# Residue swaps in a minibinder against Cupin

The target is Cupin, from the Terrabacteria group.

Target sequence: MASAEHKDFNKPDEVRTFEKGKLELVNIGGGVVGRLTLEPGWRWSQHVKPVAGTEWCEAPHFQYHASGRIHVVMADGAEMEVGPGDVTALPSGHDAWVVGNEPVVLIDWQGASNYARG

Starting binder sequence: SPLSRAQRAFYRANIASARRMMREHGAPEEEQRRVVRRMRRAAARGDFRRFWRIHEDAMRAIRQQ

A model of the two together, with the target as the first chain:
């Protein structure tokens, strides 16, 4: 019985694209893990909201930030700026945007399959 | 109801990607056509949630075969 698994984000099980961003998903260990890549100038309320149709991003997130910097605003008013090496847990109800000129790359263990679903 | 050019481009790109993934994982042509048809119907209505549900179900199906 083989229980060990590995996956390669360069050969993802699912790819979702949006303006200035993409999400690569792998199915592993009975769950879903995502790699989100966001270009400079990306903002959820500008580039995703028009297709998602919700006031805020409703996907909860549990994330590791590999590169770039991103600013997050929660619906309750809380804000944070996160960068390489940070781990975040975000409940539903947020907006976010890339800070500076470096692309953001992050790994998402929670909410990845629901990202951009509305 | 008409979709914007940006919405159409979004749906078209993601339908194409999904079919490519199904093909690469050996899904039968009939299944590919059925999924694409359902995705196109949801896209035509701008039904974002249904679109991704169909997409996600299809991706799970090719991994559970």
């Amino acid at each position: 019985m083989a229980s060990a698994e590995h996956k390669d984000f360069n050969k993802p099980d699912e790819v979702r694209t949006f303006e200035k961003g993409k999400l690569e998903l792998v199915n592993i260990g009975g769950g879903v893990v995502g790699r989100l890549t966001l270009e400079p100038g990306w903002r959820w309320s500008q580039h995703v909201k028009p297709v998602a149709g919700t006031e805020w991003c409703e996907a909860p997130h549990f994330q590791y930030h590999a590169s770039g910097r991103i600013h997050v605003v929660m619906a309750d008013g809380a804000e944070m700026e996160v960068g390489p090496g940070d781990v975040t847990a975000l409940p539903s109800g947020h907006d976010a945007w890339v800070v500076g000129n470096e692309p953001v790359v992050l790994i998402d263990w929670q909410g990845a399959s629901n990202y951009a679903r509305g | 109801s008409p979709l914007s050019r940006a919405q159409r481009a979004f749906y078209r790109a993601n339908i194409a990607s999904a079919r490519r993934m199904m093909r690469e994982h050996g899904a039968p042509e009939e299944e590919q056509r059925r999924v694409v048809r359902r995705m196109r119907r949801a896209a035509a209505r701008g039904d974002f949630r249904r679109f991704w549900r169909i997409h996600e179900d299809a991706m799970r199906a090719i991994r559970q075969q």

All structures and binding effects described here are computed rather than measured.

## Phe48 to His

The first candidate swaps Phe48 to His in helix 3 of the starting binder, the initial template, which has no reliable pose from which to read contacts. This variant is predicted to bind less strongly. It cannot be placed reliably either, so the cause is unclear, and Phe48 stays.

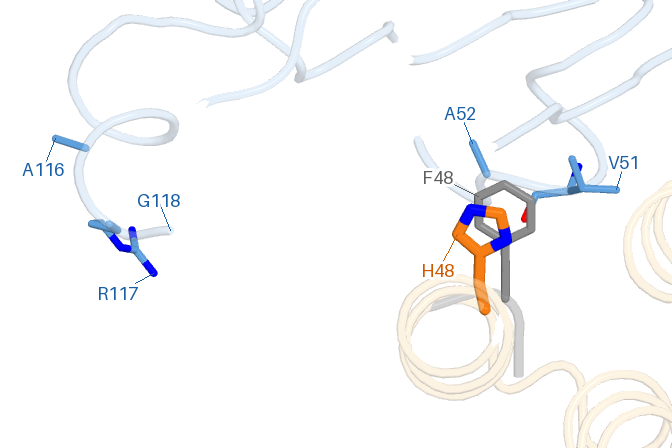
Phe48 to His, with the old side chain gray, the new one orange, and target Val51, Ala52 and Arg117 among the blue residues. Dashes in these pictures mark polar contacts in a single prediction; the text goes by what most predictions agree on, which may be fewer bonds.

## Met59 to Asp

Binder Met59, also in helix 3, has no assignable partners. Introduced into this binder, Met59 to Asp is a neutral change for predicted binding. The pose remains uncertain, and the swap is not kept.

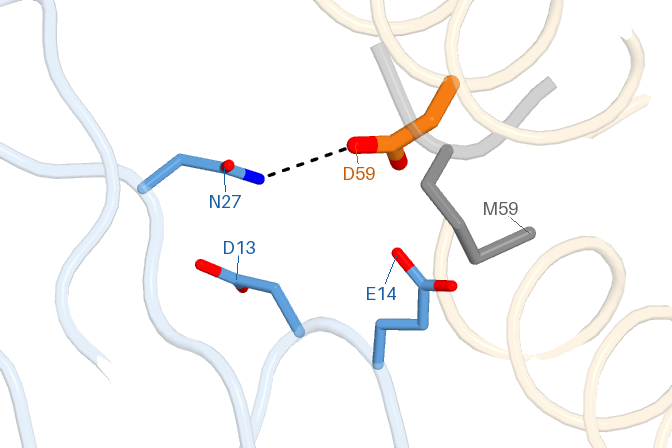
Met59 to Asp, with target Asp13, Glu14 and Asn27.

## Trp52 to Asp

Trp52 to Asp replaces a large helix 3 ring, its contacts unknown, with a small acid. Predicted binding after the swap is reduced. No dependable pose emerges, so lost hydrophobic surface is only a possible reason.

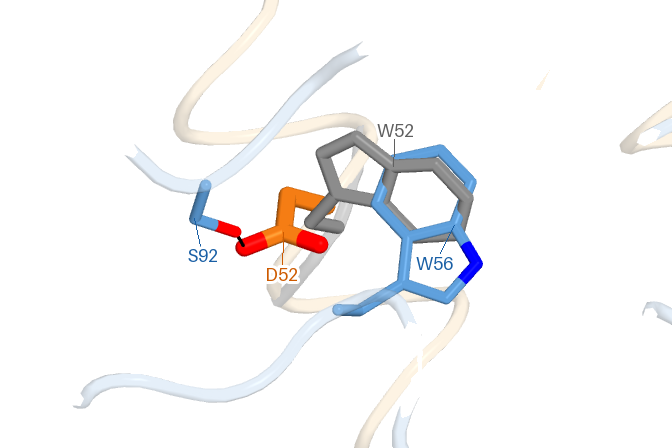
Trp52 to Asp, with the old binder overlaid on the new pose beside target Trp56 and Ser92.

## Glu56 to Leu

Glu56 to Leu removes a charge from helix 3, again without known partners. When it is introduced, the modelled complex is weaker. The binder's placement is still unresolved and offers no explanation.

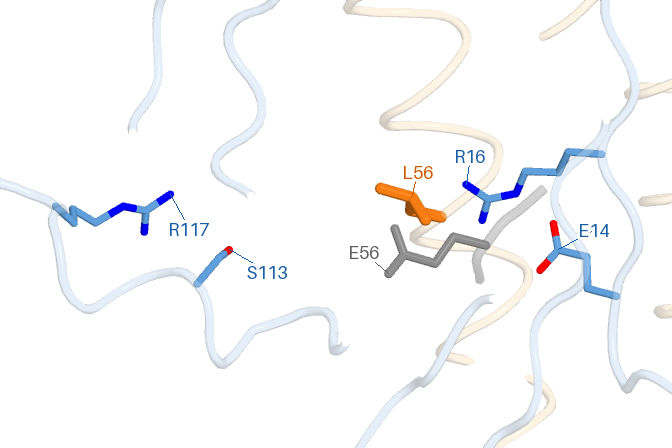
Glu56 to Leu, with target Glu14, Arg16, Ser113 and Arg117.

## His25 to Phe

Binder His25 lies in helix 1, with no defined contacts. Incorporating His25 to Phe is expected to boost affinity, and this candidate becomes the template. The binder now takes a definite pose, although Phe25 makes no consistent contact with the target. The benefit may be indirect, perhaps through steadier packing of the binder's helices.

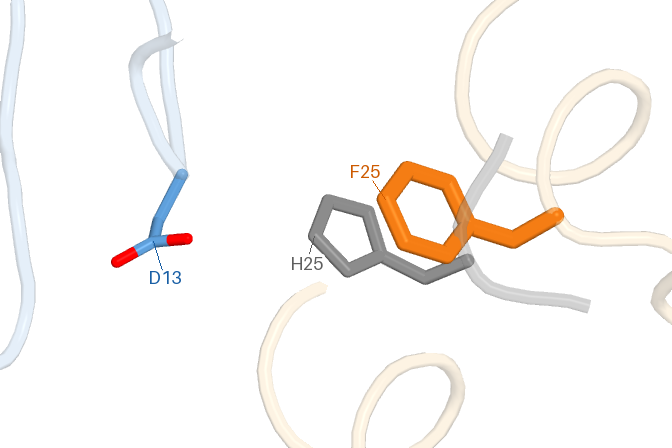
His25 to Phe, with target Asp13.

## Glu56 to Asp

In the new template, binder Glu56 grazes target Glu14 and Arg16. The Glu56 to Asp variant is predicted to bind much less strongly, and its pose becomes uncertain. Since Asp keeps the charge and Leu also fared poorly, both reach and polarity may matter, though such light contacts hardly explain so large a loss.

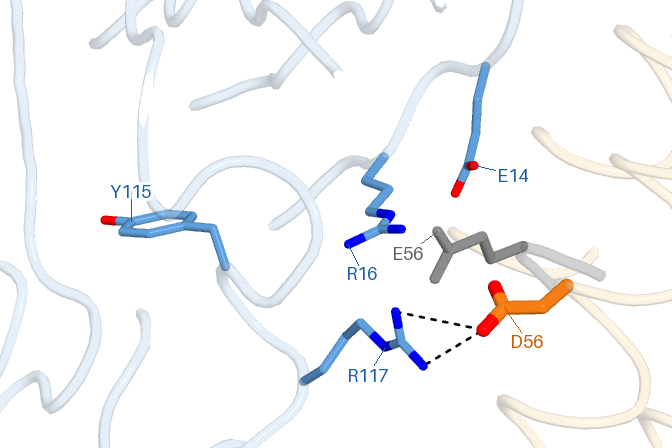
Glu56 to Asp, with target Glu14, Arg16, Tyr115 and Arg117.

## Phe10 to Lys and Asn14 to Leu

In binder helix 1, Phe10 rests against target Phe18 and Val51, while Asn14 hydrogen-bonds to the backbone and side chain of target Thr17. Introduced together, Phe10 to Lys and Asn14 to Leu are a major setback for predicted binding. No reliable pose remains. Lys would bring charge to a nonpolar patch and the Leu side chain cannot hydrogen-bond, so either could be responsible.

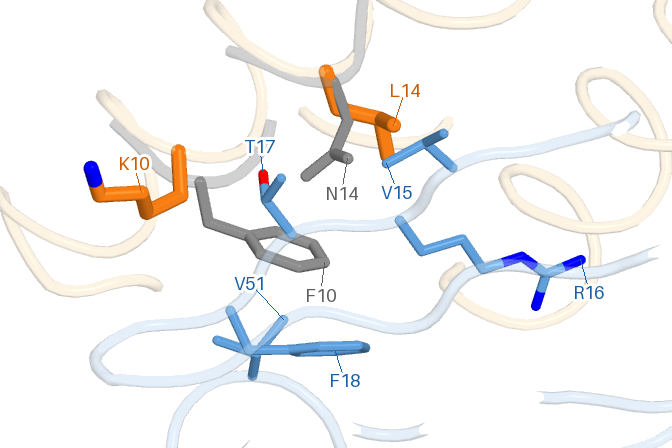
Phe10 to Lys and Asn14 to Leu, overlaid on the template's pose, with target Thr17, Phe18 and Val51.

## Met21 to Lys and Phe48 to Trp

Binder Met21, in helix 1, brushes target Pro12 and Asp13, and binder Phe48 lies against target Val51 and Ala52. After Met21 to Lys and Phe48 to Trp, computed binding is reduced. The binder loses its defined placement, possibly because of the added charge, the bulkier ring or both.

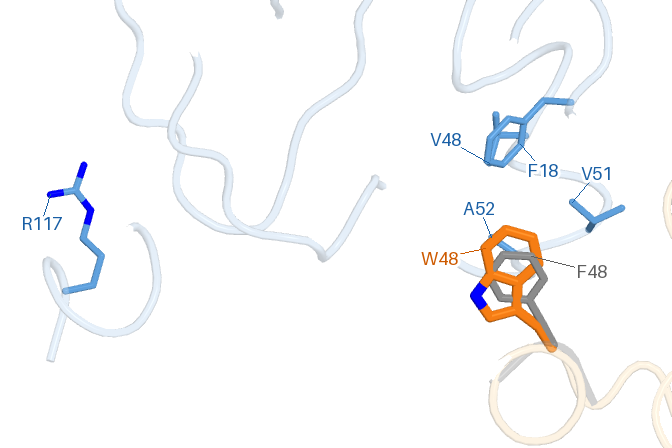
Phe48 to Trp, with target Phe18, Val48, Val51 and Ala52.

## Phe10 to Leu

Phe10 to Leu removes the ring that meets target Phe18 and Val51 but keeps the position hydrophobic. With this swap, the predicted complex is much weaker. The model no longer settles on a pose, suggesting that this patch needs the broad aromatic face of Phe as well as its nonpolar character.

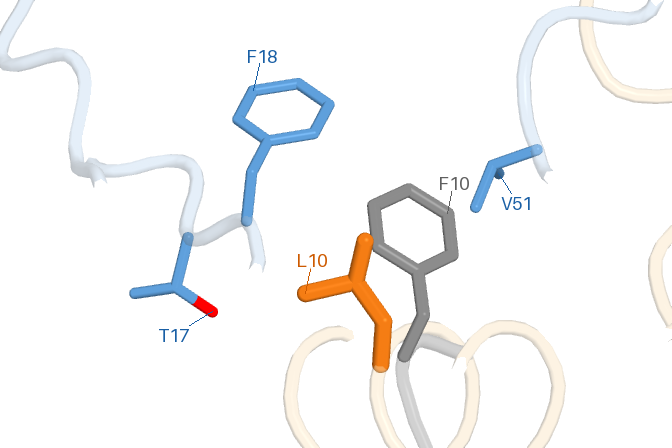
Phe10 to Leu, overlaid on the template's pose, with target Thr17, Phe18 and Val51.

## Phe48 to Tyr

Phe48 to Tyr adds a hydroxyl to the ring lying against target Val51 and Ala52. Incorporating it is predicted to boost affinity greatly, and the swap joins Phe25 in the template. Tyr48 keeps the same partners, so contacts alone do not explain the gain. A six-membered ring may fit better than His or Trp, with the hydroxyl perhaps suiting a partly exposed edge.

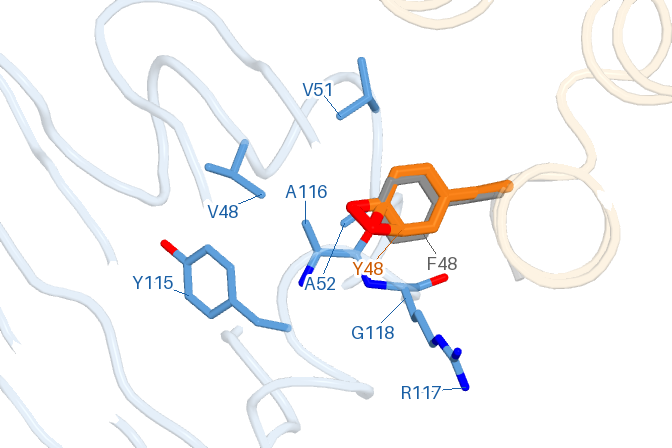
Phe48 to Tyr, with target Val48, Val51, Ala52 and Tyr115 through Gly118.

## Ala13 to Glu and Met21 to Leu

In helix 1, binder Ala13 just reaches target Thr17, and binder Met21 now skims target Asp13 and Val15. The variant with Ala13 to Glu and Met21 to Leu is predicted to bind more strongly, and both swaps enter the template.

Binder Glu13 sits against target Thr17, and binder Leu21 against target Glu14. Elsewhere, binder Phe25 and Glu56 settle onto target Asp13 and Glu14, respectively. Binder Arg63 loses its hydrogen bond to the target's Pro12 backbone and its packing against Asp13, and nears the like-charged target Lys7. Closer packing overall may outweigh those costs, but neither swap can be credited alone.

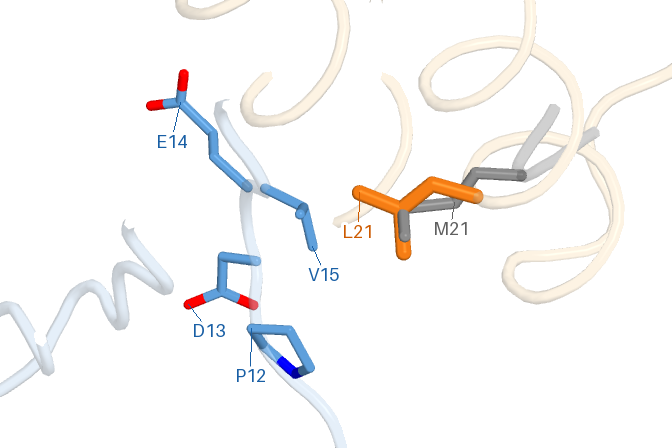
Met21 to Leu, with target Pro12, Asp13, Glu14 and Val15.

## His55 to Tyr and Glu56 to Asp

Binder His55 and Glu56, in helix 3, both press against target Glu14, the first with a hydrogen bond and the second despite sharing its charge. In this binder, His55 to Tyr with Glu56 to Asp is a severe setback for modelled binding. The pose becomes unreliable. Asp56 was already unfavorable alone, so the effect of Tyr55 cannot be separated.

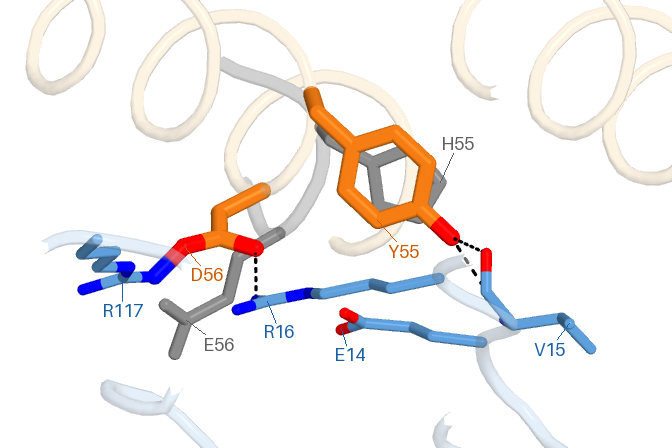
His55 to Tyr and Glu56 to Asp, with target Glu14, Val15, Arg16 and Arg117.

## Ala6 to Met and Phe25 to His

At opposite ends of helix 1, binder Ala6 grazes target Val51 and binder Phe25 rests on target Asp13. Predicted binding after Ala6 to Met and Phe25 to His is sharply reduced.

Met6 meets target His47 and Pro50, and binder Gln7 hydrogen-bonds to that proline's backbone. However, His25 has no lasting partner, binder Leu21 and Glu56 lose their packing against target Glu14, and binder Arg60 loses its hydrogen bond to target Asn27. Undoing the earlier Phe25 gain plausibly contributes, though Met6 may too.

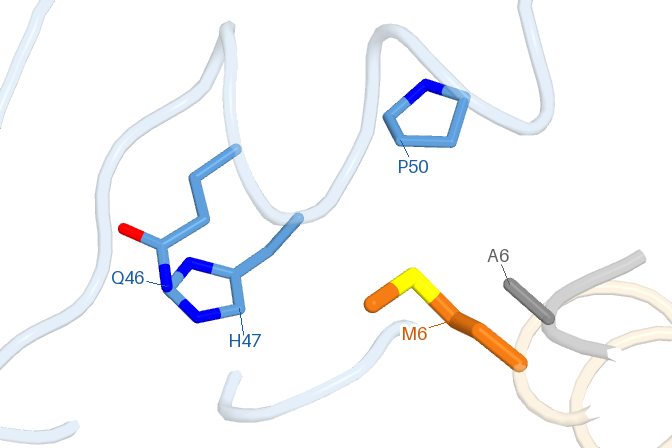
Ala6 to Met, with target Gln46, His47 and Pro50.

## Tyr11 to His

Binder Tyr11, in helix 1, makes only glancing contact with target Val51. When Tyr11 to His is introduced, the computed complex is far weaker and lacks a clear pose. That slight contact does not account for the loss, so Tyr11 may instead support the binder's fold.

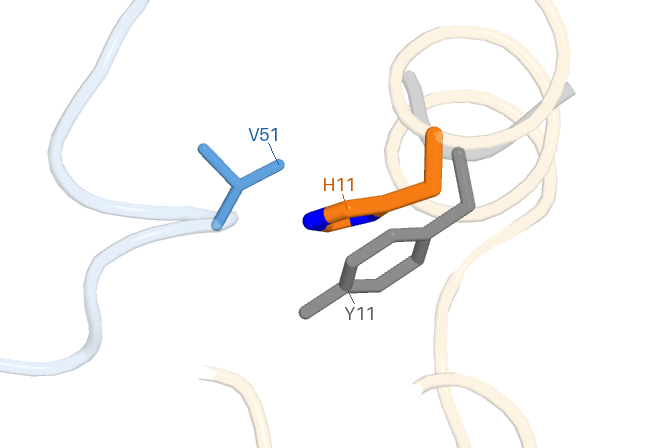
Tyr11 to His, overlaid on the template's pose, with target Val51.

## Gln7 to Arg

Binder Gln7, in helix 1, leans on target Val51. Incorporating Gln7 to Arg is expected to reduce affinity. Arg7 keeps that contact, while binder Leu3 and Leu21 gain packing against target Pro50 and Val15, respectively. These additions leave the decline unexplained, although a charge may be unwelcome beside this nonpolar surface.

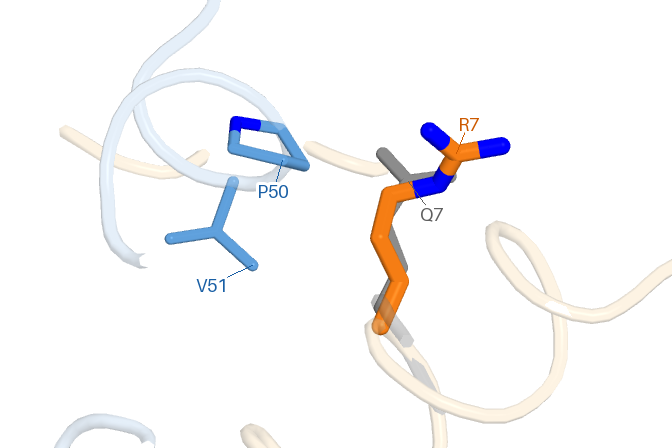
Gln7 to Arg, with target Pro50 and Val51.

## Ala6 to Gln and Ser17 to Asn

Binder Ala6 and Ser17, in helix 1, lightly touch target Val51 and Val15, respectively. The variant with Ala6 to Gln and Ser17 to Asn is expected to bind about as strongly as the template, which is retained.

Gln6 lies against target Glu19 and Pro50 and hydrogen-bonds to the target's Glu19 and Gln46 backbone. Binder Asn17 and Glu13 hydrogen-bond to target Thr17, against which binder Asn14 no longer packs. Binder Leu21 reaches target Val15, and binder Glu56 forms a salt bridge with target Arg16. The new polar bonds may only repay the cost of displacing water.

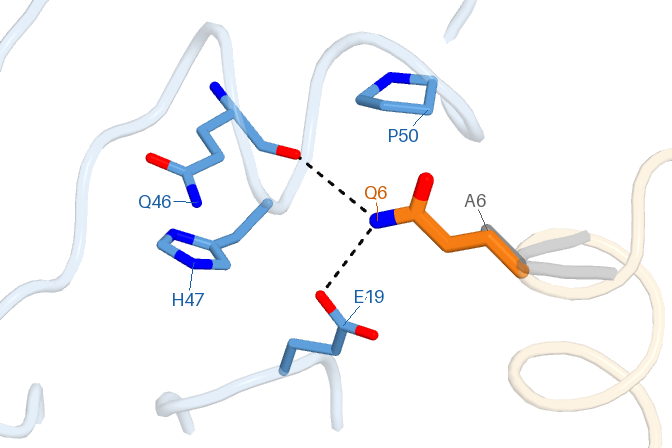
Ala6 to Gln, with target Glu19, Gln46, His47 and Pro50.

## The final design and the target's preferences

The best design carries Ala13 to Glu, Met21 to Leu, His25 to Phe and Phe48 to Tyr. It has a confidently modelled interface and is predicted to bind far better than the starting binder.

Final binder sequence: SPLSRAQRAFYRENIASARRLMREFGAPEEEQRRVVRRMRRAAARGDYRRFWRIHEDAMRAIRQQ

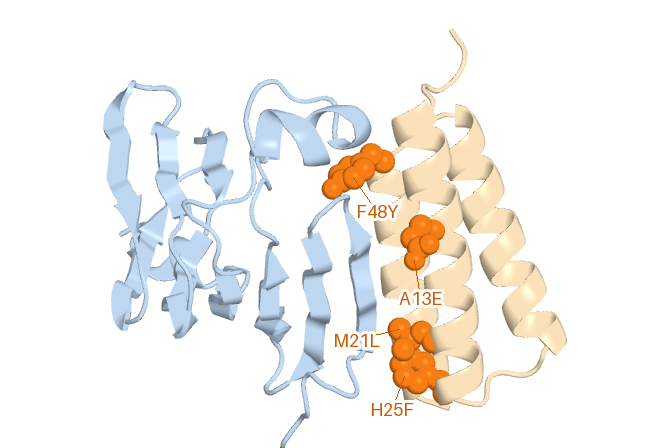
The final complex, with the target pale blue, the binder pale orange and the side chains that differ from the start as orange spheres.

The predictions favor aromatic rings against the target's nonpolar patch of Phe18, Val51 and Ala52, specifically Phe at binder position 10 and Tyr at 48. Nearby on the binder, they favor Gln over Arg at position 7 and Tyr over His at 11.

Along the target strand from Asp13 to Thr17, the favored design combines packing with hydrogen bonds. Binder Asn14 bonds to the backbone of target Thr17, with binder Glu13 alongside. Binder His55 bonds to target Glu14, which binder Leu21, Glu56 and Met59 surround. Binder Trp52 and Phe25 supply rings against target Arg16 and Asp13, respectively. Binder Arg60 hydrogen-bonds to target Asn27 and binder Arg63 forms a salt bridge with target Asp13, though neither arginine is tested by a swap.

In the binder, the predictions disfavor losing the ring at position 10 or 52, placing His at 11, 25 or 48, and replacing Glu56 with Asp or Leu. They do not reliably reward extra contacts, and they favor caution even with residues that scarcely reach the target.